Reading a nanobody interface on glutaredoxin-1

The starting design is a nanobody that sits against glutaredoxin-1 from Enterobacterales mainly through its CDR3 loop, with help from CDR1. Every structure and every verdict on binding here comes from computation, and none from experiment. Residues are numbered sequentially along each chain, without an antibody numbering scheme.

Target sequence: MYVVIFGNRSCPYCILAKEFAKKIKDNCNDFDYRYVDIYSENITKEDLSKIAGKHIETVPQIFIDKKHIGGYIDFKSYIEMLNK

Starting nanobody sequence: QVQLVESGGGSVQAGGSLRLSCAASGSTSRIYSMAWFRQAPGKGREGVAVIGSSTKYADAVKGRFTISQDNAKNTLYLQMNSLKPEDTAMYYCAADNLLSLGRPSFRPEYYDYWGQGTQVTVSS

Predicted starting complex, target first:
Amino acid sequence: MYVVIFGNRSCPYCILAKEFAKKIKDNCNDFDYRYVDIYSENITKEDLSKIAGKHIETVPQIFIDKKHIGGYIDFKSYIEMLNK
Amino acid sequence: QVQLVESGGGSVQAGGSLRLSCAASGSTSRIYSMAWFRQAPGKGREGVAVIGSSTKYADAVKGRFTISQDNAKNTLYLQMNSLKPEDTAMYYCAADNLLSLGRPSFRPEYYDYWGQGTQVTVSS
């Protein structure tokens, strides 16, 4: 499983998403992730909308195996569904 | 935009060593991972080594080749030891960007930027 998280350094849900992904990686060998700071990399919501294939107004935005999942709550729910 | 320029290729006898360099310029802060690929005459382009969140090597080069990069990610290196005639190929530096959704891999289609290549020739 490969997760890409777009966020910023001060967003509480972005920090939670990054920490959640790190925790999974520390406990699972078949998991890796990428965290991309959109502010420091000058990545716009327009850029995110193009790769998600829909209108994006907020961060974080999480992609799992190239599929747009949504924000932190969606990410957490997705992982919890796999563990049932 | 990112420009990649390889150097350090040449001719060497089997068992010898070469060190390839790839200088990156432009918007290098947007590079996520880098890789070396190679292409022998009449063959497809194949992955040699990848450096990103982890390091990967093709089976054919494990234990003989070492990929590395400087702290600023401006220069990529490939140290090639115990060279064999089968290592003869054009060697290419490649890089992907932060908007890539894919894991760094040996699949050339995942890389956004490519160098012109440097020739390595290993004679018996």
């Amino acid at each position: 499983m490969y997760v890409v998280i777009f966020g910023n350094r001060s967003c509480p849900y972005c920090i939670l998403a990054k920490e959640f992904a790190k925790k999974i990686k520390d406990n699972c060998n078949d998991f890796d992730y990428r965290y991309v700071d959109i502010y420091s990399e000058n990545i716009t919501k327009e850029d995110l909308s193009k790769i998600a294939g829909k209108h994006i107004e907020t961060v974080p935005q999480i992609f799992i195996d190239k599929k747009h999942i949504g924000g932190y709550i969606d990410f957490k729910s997705y992982i919890e569904m796999l563990n049932k | 935009q990112v420009q990649l320029v390889e150097s350090g290729g040449g001719s060497v006898q089997a068992g010898g060593s070469l060190r390839l360099s790839c200088a990156a310029s432009g918007s290098t802060s947007r590079i996520y991972s880098m890789a070396w690929f190679r292409q022998a005459p009449g063959k497809g382009r194949e992955g040699v080594a990848v450096i990103g969140s982890s390091t990967k090597y093709a089976d054919a080069v494990k234990g003989r080749f070492t990929i590395s990069q400087d702290n600023a990610k401006n220069t990529l290196y490939l140290q090639m030891n115990s060279l064999k005639p089968e290592d003869t190929a054009m060697y290419y530096c490649a890089a992907d960007n932060l908007l890539s959704l894919g894991r760094p891999s040996f699949r050339p289609e995942y890389y956004d930027y490519w160098g012109q290549g440097t020739q390595v020739t290993v004679s018996s």

In CDR3, binder Leu98 lies against target Glu41, Leu99 against Phe6 and Ile43, and Leu101 against Val4, Phe6, Phe63 and Lys66. Binder residues Asn97, Ser100 and Gly102 make backbone hydrogen bonds with target Arg34. Binder Arg103 bonds to the backbone of target Met1 and rests on Tyr2, while binder Tyr110 meets target Lys66. From CDR1, Arg30 bonds to the target backbone at Glu41 and Asn42, and Tyr32 leans on Arg34.

All substitutions are in the binder. Each mutant is built from and compared with the reference, meaning the best design so far, which is initially the starting design.

What happens when CDR3 receives Gly102Val and Pro104Asp? The pair is predicted to impair binding and is dropped. In the reference, Gly102 bonds to target Arg34 and Pro104 grazes Tyr2 and Arg34, but the mutant cannot be placed reliably. Replacing a flexible glycine and a rigid proline may reshape the loop, though neither substitution can be blamed alone.

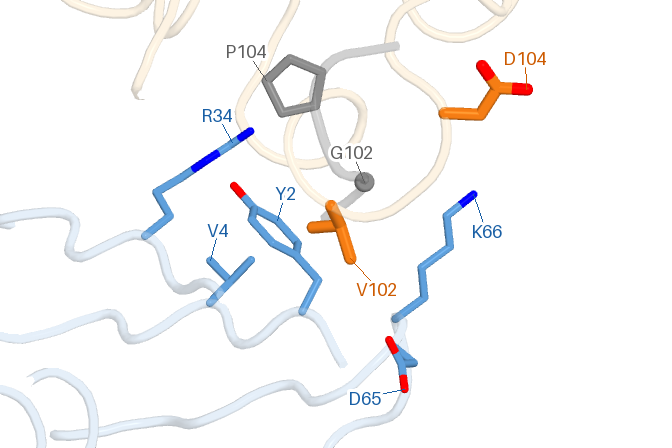
Gly102Val and Pro104Asp are laid onto the reference pose near target Tyr2, Arg34 and Lys66, with old side chains gray, new ones orange and target residues blue. These views use one predicted model apiece and draw its polar contacts as dashes; a bond that most other predictions lack is treated as absent in the text.

How do Ser100Gly and Tyr110Leu fare together? This mutant is less likely to bind, by the model, and is set aside. Ser100 makes a backbone bond to target Arg34 and Tyr110 lies against Lys66, whereas the mutant's position is uncertain. Glycine could loosen CDR3, and leucine offers the lysine no aromatic face, so either might contribute.

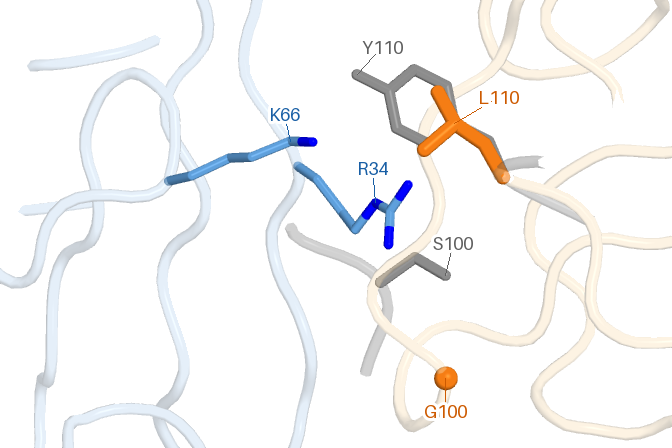
Ser100Gly and Tyr110Leu are overlaid on the reference pose beside target Arg34 and Lys66.

What does Gly102Tyr do by itself? Predicted binding is essentially unchanged, so the reference stays. The backbone bond to target Arg34 survives, the new ring meets Lys66, and binder Pro104 settles against target Tyr2. There appears to be room for a large side chain here, but extra contact need not bring an advantage.

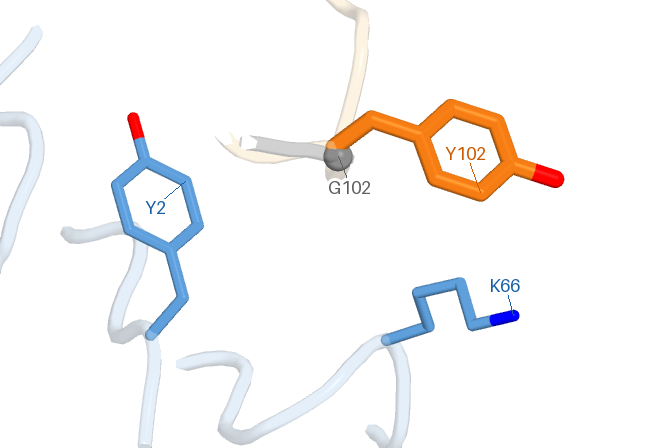
Gly102Tyr is shown with target Tyr2 and Lys66.

And if Gly102Tyr comes with Ser29Arg in CDR1? The predicted effect is again neutral, and neither is kept. Ser29 only brushes target Glu41, and arginine does little more, skimming Ser40 and Glu41 without forming a salt bridge. Tyr102 still meets target Lys66, although its backbone bond to Arg34 is absent this time.

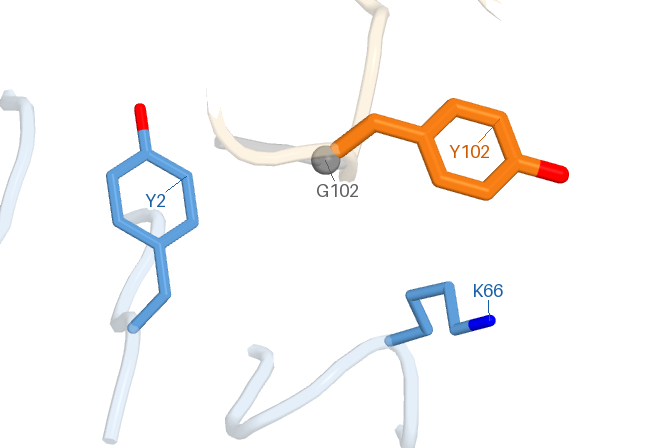
Gly102Tyr, from the mutant that also carries Ser29Arg, appears beside target Tyr2 and Lys66.

What comes of Tyr32Arg in CDR1 with Leu98Lys in CDR3? Expected affinity stays about level, and the reference stands. Lys98 keeps leucine's contact with target Glu41, adding a salt bridge to it and a backbone bond to Arg34. Arg32 still leans on target Arg34 but brings like charges together. Elsewhere, binder Arg30 loses its bond to Asn42, and Leu99 trades Phe6 for Ile51. The gains and costs may simply cancel.

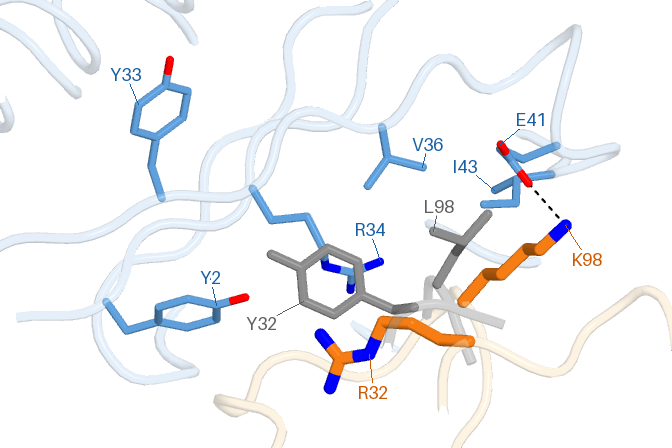
Tyr32Arg and Leu98Lys are drawn with target Tyr33, Arg34, Val36, Glu41 and Ile43.

What is the effect of Leu99Glu? It is expected to reduce affinity and is discarded. Leucine sits on target Phe6 and Ile43, while the glutamate mutant has no dependable pose. A carboxylate pressed onto these nonpolar side chains would give up water without finding a partner, which is the likely cost.

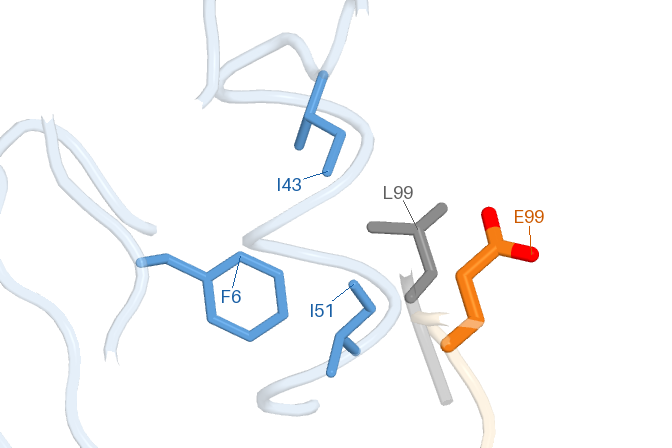
Leu99Glu is shown with target Phe6, Ile43 and Ile51.

How does the design respond to Tyr32Phe and Gly102Arg? The result is a predicted gain, and this mutant becomes the reference. Phe32 rests on target Arg34 as tyrosine did, suggesting that the hydroxyl is dispensable. Arg102 retains glycine's backbone bond to Arg34. Binder Pro104 gains contact with target Tyr2, while Ser100 loses its bond to Arg34. These modest shifts do not reveal which substitution helps.

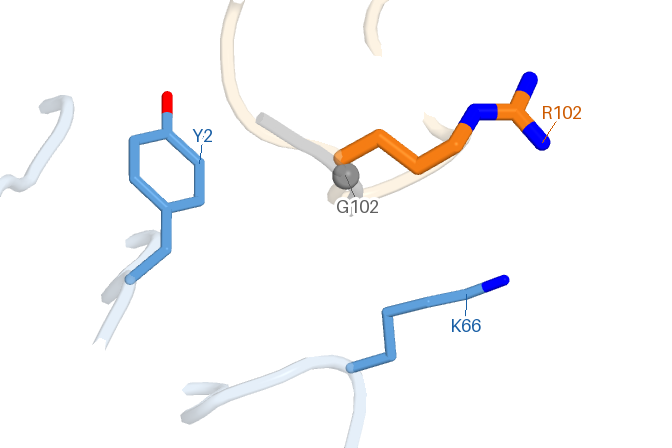
Gly102Arg is drawn near target Tyr2 and Lys66.

What about Ser53Asp in CDR2 with Leu98Ile in CDR3? The pair is predicted to improve binding, and both are carried forward. Ile98 repeats what leucine does in the reference, bonding through its backbone to target Arg34 and lying against Val36, Glu41 and Ile43. Asp53 gives up serine's hydrogen bond to target Asp32 and only skims Tyr2, Tyr33 and Arg34, and binder Pro104 slips off Tyr2. Attraction between aspartate and Arg34, or isoleucine's stiffer shape, might help, but the contacts show no clear cause.

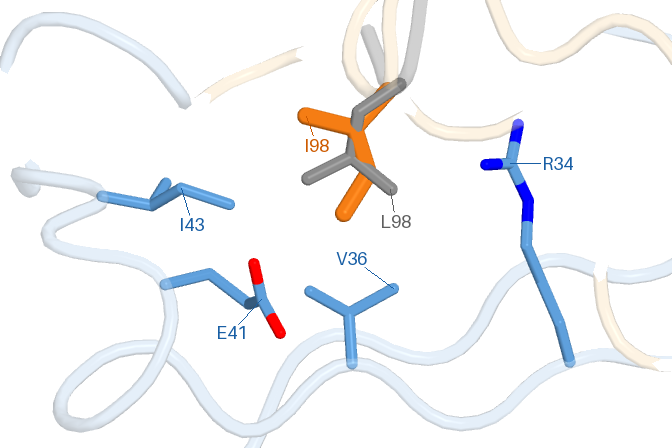
Leu98Ile is shown among target Arg34, Val36, Glu41 and Ile43.

Does Phe106Leu make a difference? The model predicts no real change in binding, so phenylalanine stays. Although the position belongs to CDR3, neither side chain makes lasting contact with the target, which fits the indifference to this exchange of nonpolar residues.

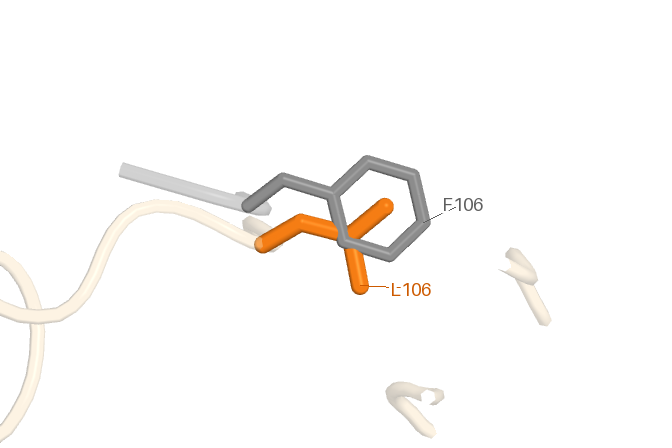
Phe106Leu is shown, with no target residue near enough to draw.

What follows from combining Leu99Glu with Arg102Tyr? A large loss is predicted, and the pair is rejected. Leu99 by now covers target Phe6, Ile43, Asp47 and Ile51, and Arg102 bonds to Arg34 near Lys66, but the mutant finds no trustworthy placement. Glutamate is a natural suspect, since it has a predicted cost alone and would face the acidic Asp47. Losing Arg102 may add to that.

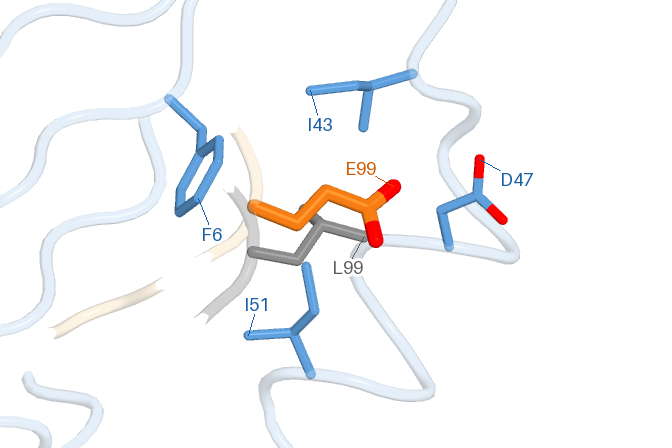
Leu99Glu is drawn with target Phe6, Ile43, Asp47 and Ile51.

Where do Ile98Pro and Ser100Tyr lead? The mutant is much less likely to bind, by the model, and is not kept. Ile98 bonds to target Arg34 and contacts Val36, Glu41 and Ile43, while Ser100 just reaches Lys66. No reliable pose emerges after the change. Proline lacks an amide hydrogen and restricts the backbone, so it could upset the pairing with Arg34, and tyrosine might crowd the loop.

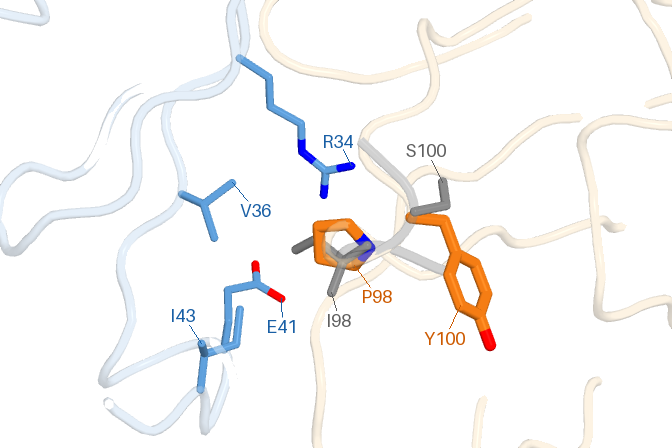
Ile98Pro and Ser100Tyr are shown with target Arg34, Val36, Glu41 and Ile43.

What does Gly52Ala do in CDR2? It is expected to enhance affinity and joins the reference. Neither glycine nor alanine touches the target consistently, yet binder Pro104 returns to target Tyr2. The added methyl group may steady the binder's loops, an indirect effect that the contacts cannot confirm.

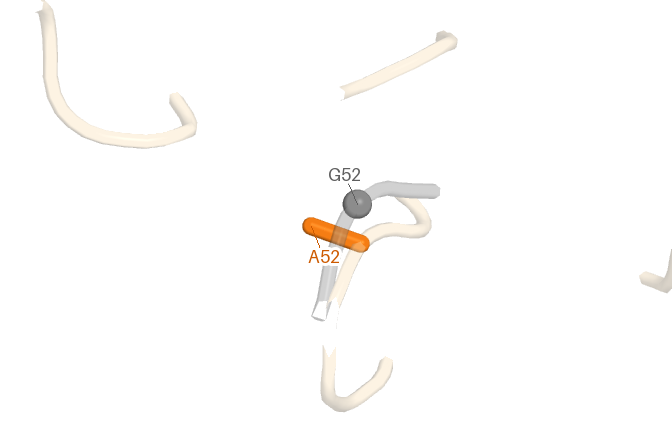
Gly52Ala appears without target residues, as none lies close enough.

How does the pairing of Leu99Tyr and Leu101Ile turn out? The predicted effect is strongly negative, and both leucines stay. Tyr99 keeps target Ile43, Asp47 and Ile51 but loses Phe6. Ile101 keeps Val4, Phe6, Phe63 and Lys66 and adds Ile51. Binder Arg30 exchanges its salt bridge with Asp47 for a bond to the Glu41 backbone, and a backbone bond to Arg34 passes from binder Arg102 to Ser100. Shape seems to matter on this nonpolar patch, although the two substitutions cannot be separated.

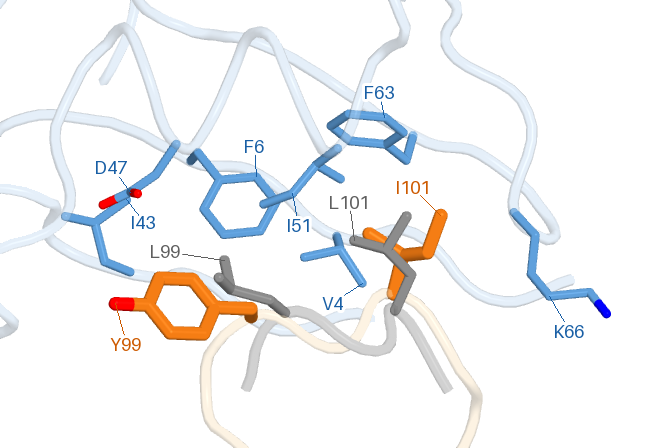
Leu99Tyr and Leu101Ile are drawn with target Val4, Phe6, Ile43, Asp47, Ile51, Phe63 and Lys66.

What happens with Ile98His and Ser100Pro? Together they are predicted to impair binding severely, leaving the reference as it is. Ile98 holds its backbone bond and its packing around target Val36, and Ser100 grazes Lys66, but the mutant's placement is unresolved. Histidine is more polar than isoleucine, and proline could bend the loop between its two leucines. Either is a plausible cause.

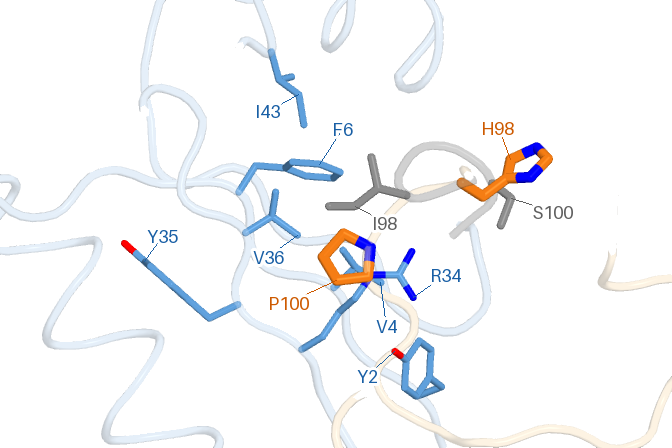
Ile98His and Ser100Pro are laid onto the reference pose near target Phe6, Arg34, Val36 and Ile43.

What is the result of Asn97Gly with Arg103Leu? The pair is expected to reduce affinity sharply and is dropped. Gly97 loses asparagine's light touch on target Arg34. Leu103 still rests on Tyr2, but its side chain cannot hydrogen bond as arginine's can, and the link to the Met1 backbone disappears. Binder Arg102 also lets go of Arg34, and Pro104 of Tyr2. A lost anchor, a looser backbone or both could be responsible.

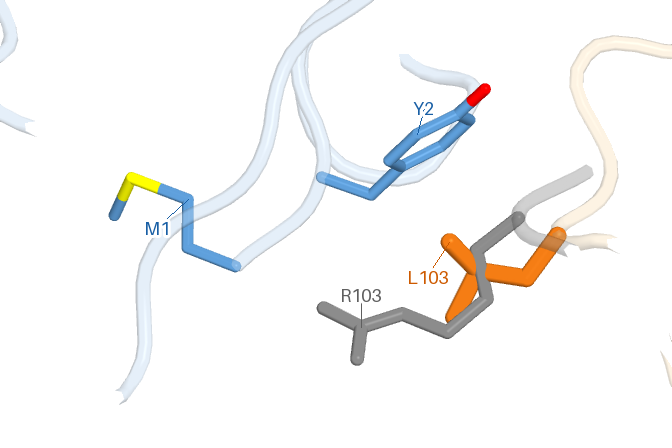
Arg103Leu is shown beside target Met1 and Tyr2.

How does Asn97Arg fare? The mutant is more likely to bind, by the model, and takes over as the reference. Like asparagine, arginine makes only glancing contact with target Arg34. The visible difference is that binder Leu101 now reaches target Ile51, so the substitution may work by adjusting how CDR3 sits.

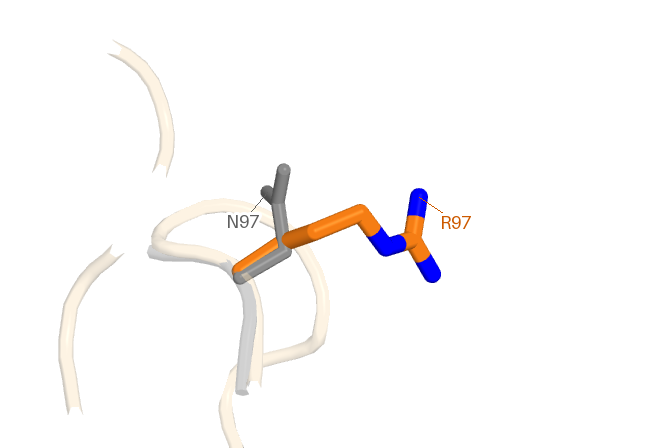
Asn97Arg is shown, with no target residue within drawing range.

What do Arg30Met and Leu99Asn bring? They bring a large predicted loss and are discarded. Arg30 bonds to the target's Asn42 backbone, lies on Ile43 and forms a salt bridge with Asp47, whereas methionine merely rests against Asp47 and Ile51. Asn99 gives up leucine's broad packing and only brushes Ile51. The binder shifts, and Ile98 loses target Arg34, Val36 and Glu41. Removing a charged anchor and a nonpolar one together probably unseats this side of the interface.

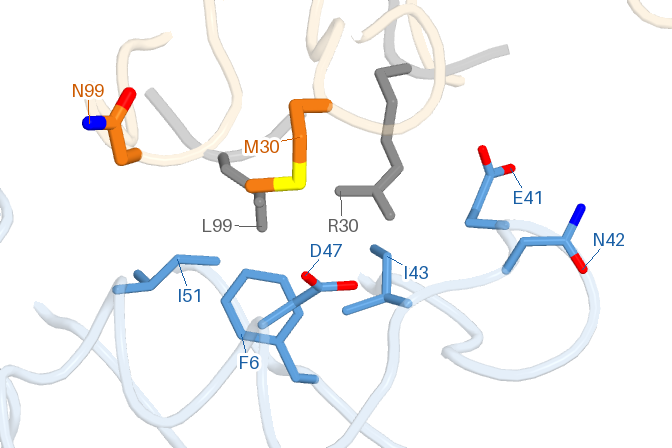
Arg30Met and Leu99Asn are drawn with target Phe6, Glu41, Asn42, Ile43, Asp47 and Ile51.

What does Arg102Leu do alone? Its predicted effect is strongly negative, so arginine remains. Arg102 makes a backbone bond to target Arg34 and sits near the like charge of Lys66, yet the leucine mutant cannot be positioned with confidence. Glycine and tyrosine perform comparably in an earlier background, so neither charge nor size offers a simple rule. Leucine may suit this loop poorly, but the contacts do not explain why.

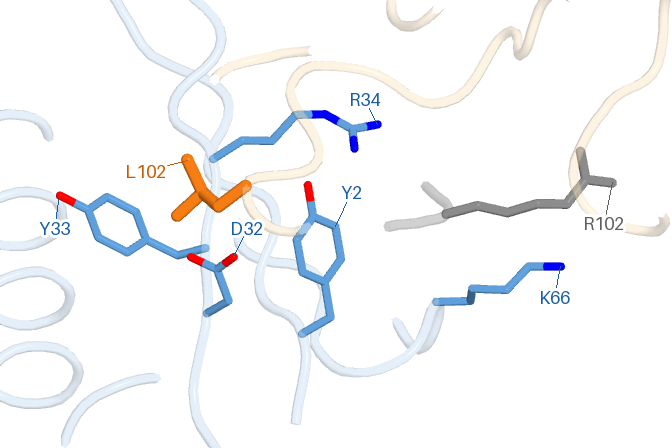
Arg102Leu is overlaid on the reference pose near target Tyr2, Asp32, Arg34 and Lys66.

The best design overall carries Tyr32Phe, Gly52Ala, Ser53Asp, Asn97Arg, Leu98Ile and Gly102Arg. It is far more likely to bind than the starting design, by the model, and its interface is predicted with confidence.

Final nanobody sequence: QVQLVESGGGSVQAGGSLRLSCAASGSTSRIFSMAWFRQAPGKGREGVAVIADSTKYADAVKGRFTISQDNAKNTLYLQMNSLKPEDTAMYYCAADRILSLRRPSFRPEYYDYWGQGTQVTVSS

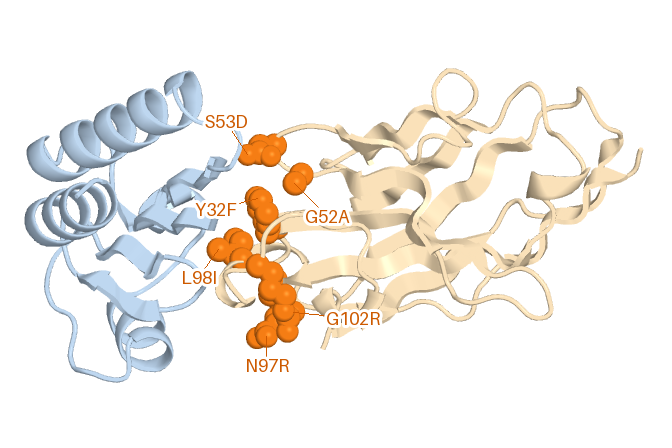
The final complex shows the target in pale blue and the binder in pale orange, with side chains that differ from the start as orange spheres.

The predictions favor a binder that covers the target's nonpolar patch, formed by strand residues Val4, Phe6 and Phe63 with loop residue Ile43 and helix residue Ile51. Leucines at binder positions 99 and 101 do this. Beside them, the preferred design has isoleucine at 98 against target Val36 and Glu41, backbone bonds from 98 and 102 to Arg34, and phenylalanine at 32 resting on that arginine.

At the edges, the predictions favor binder Arg30 reaching target Asn42 and Asp47, and binder Arg103 and Pro104 meeting the target's first residues, though none of these is tested alone. They also favor alanine at 52 and arginine at 97, which have little or no direct contact, and arginine over leucine at 102. The clearest things to avoid are glutamate at 99 and leucine at 102. Evidence from paired substitutions also argues against asparagine or tyrosine at 99, proline at 98 or 100, glycine at 97 or 100, and nonpolar replacements for the arginines at 30 and 103.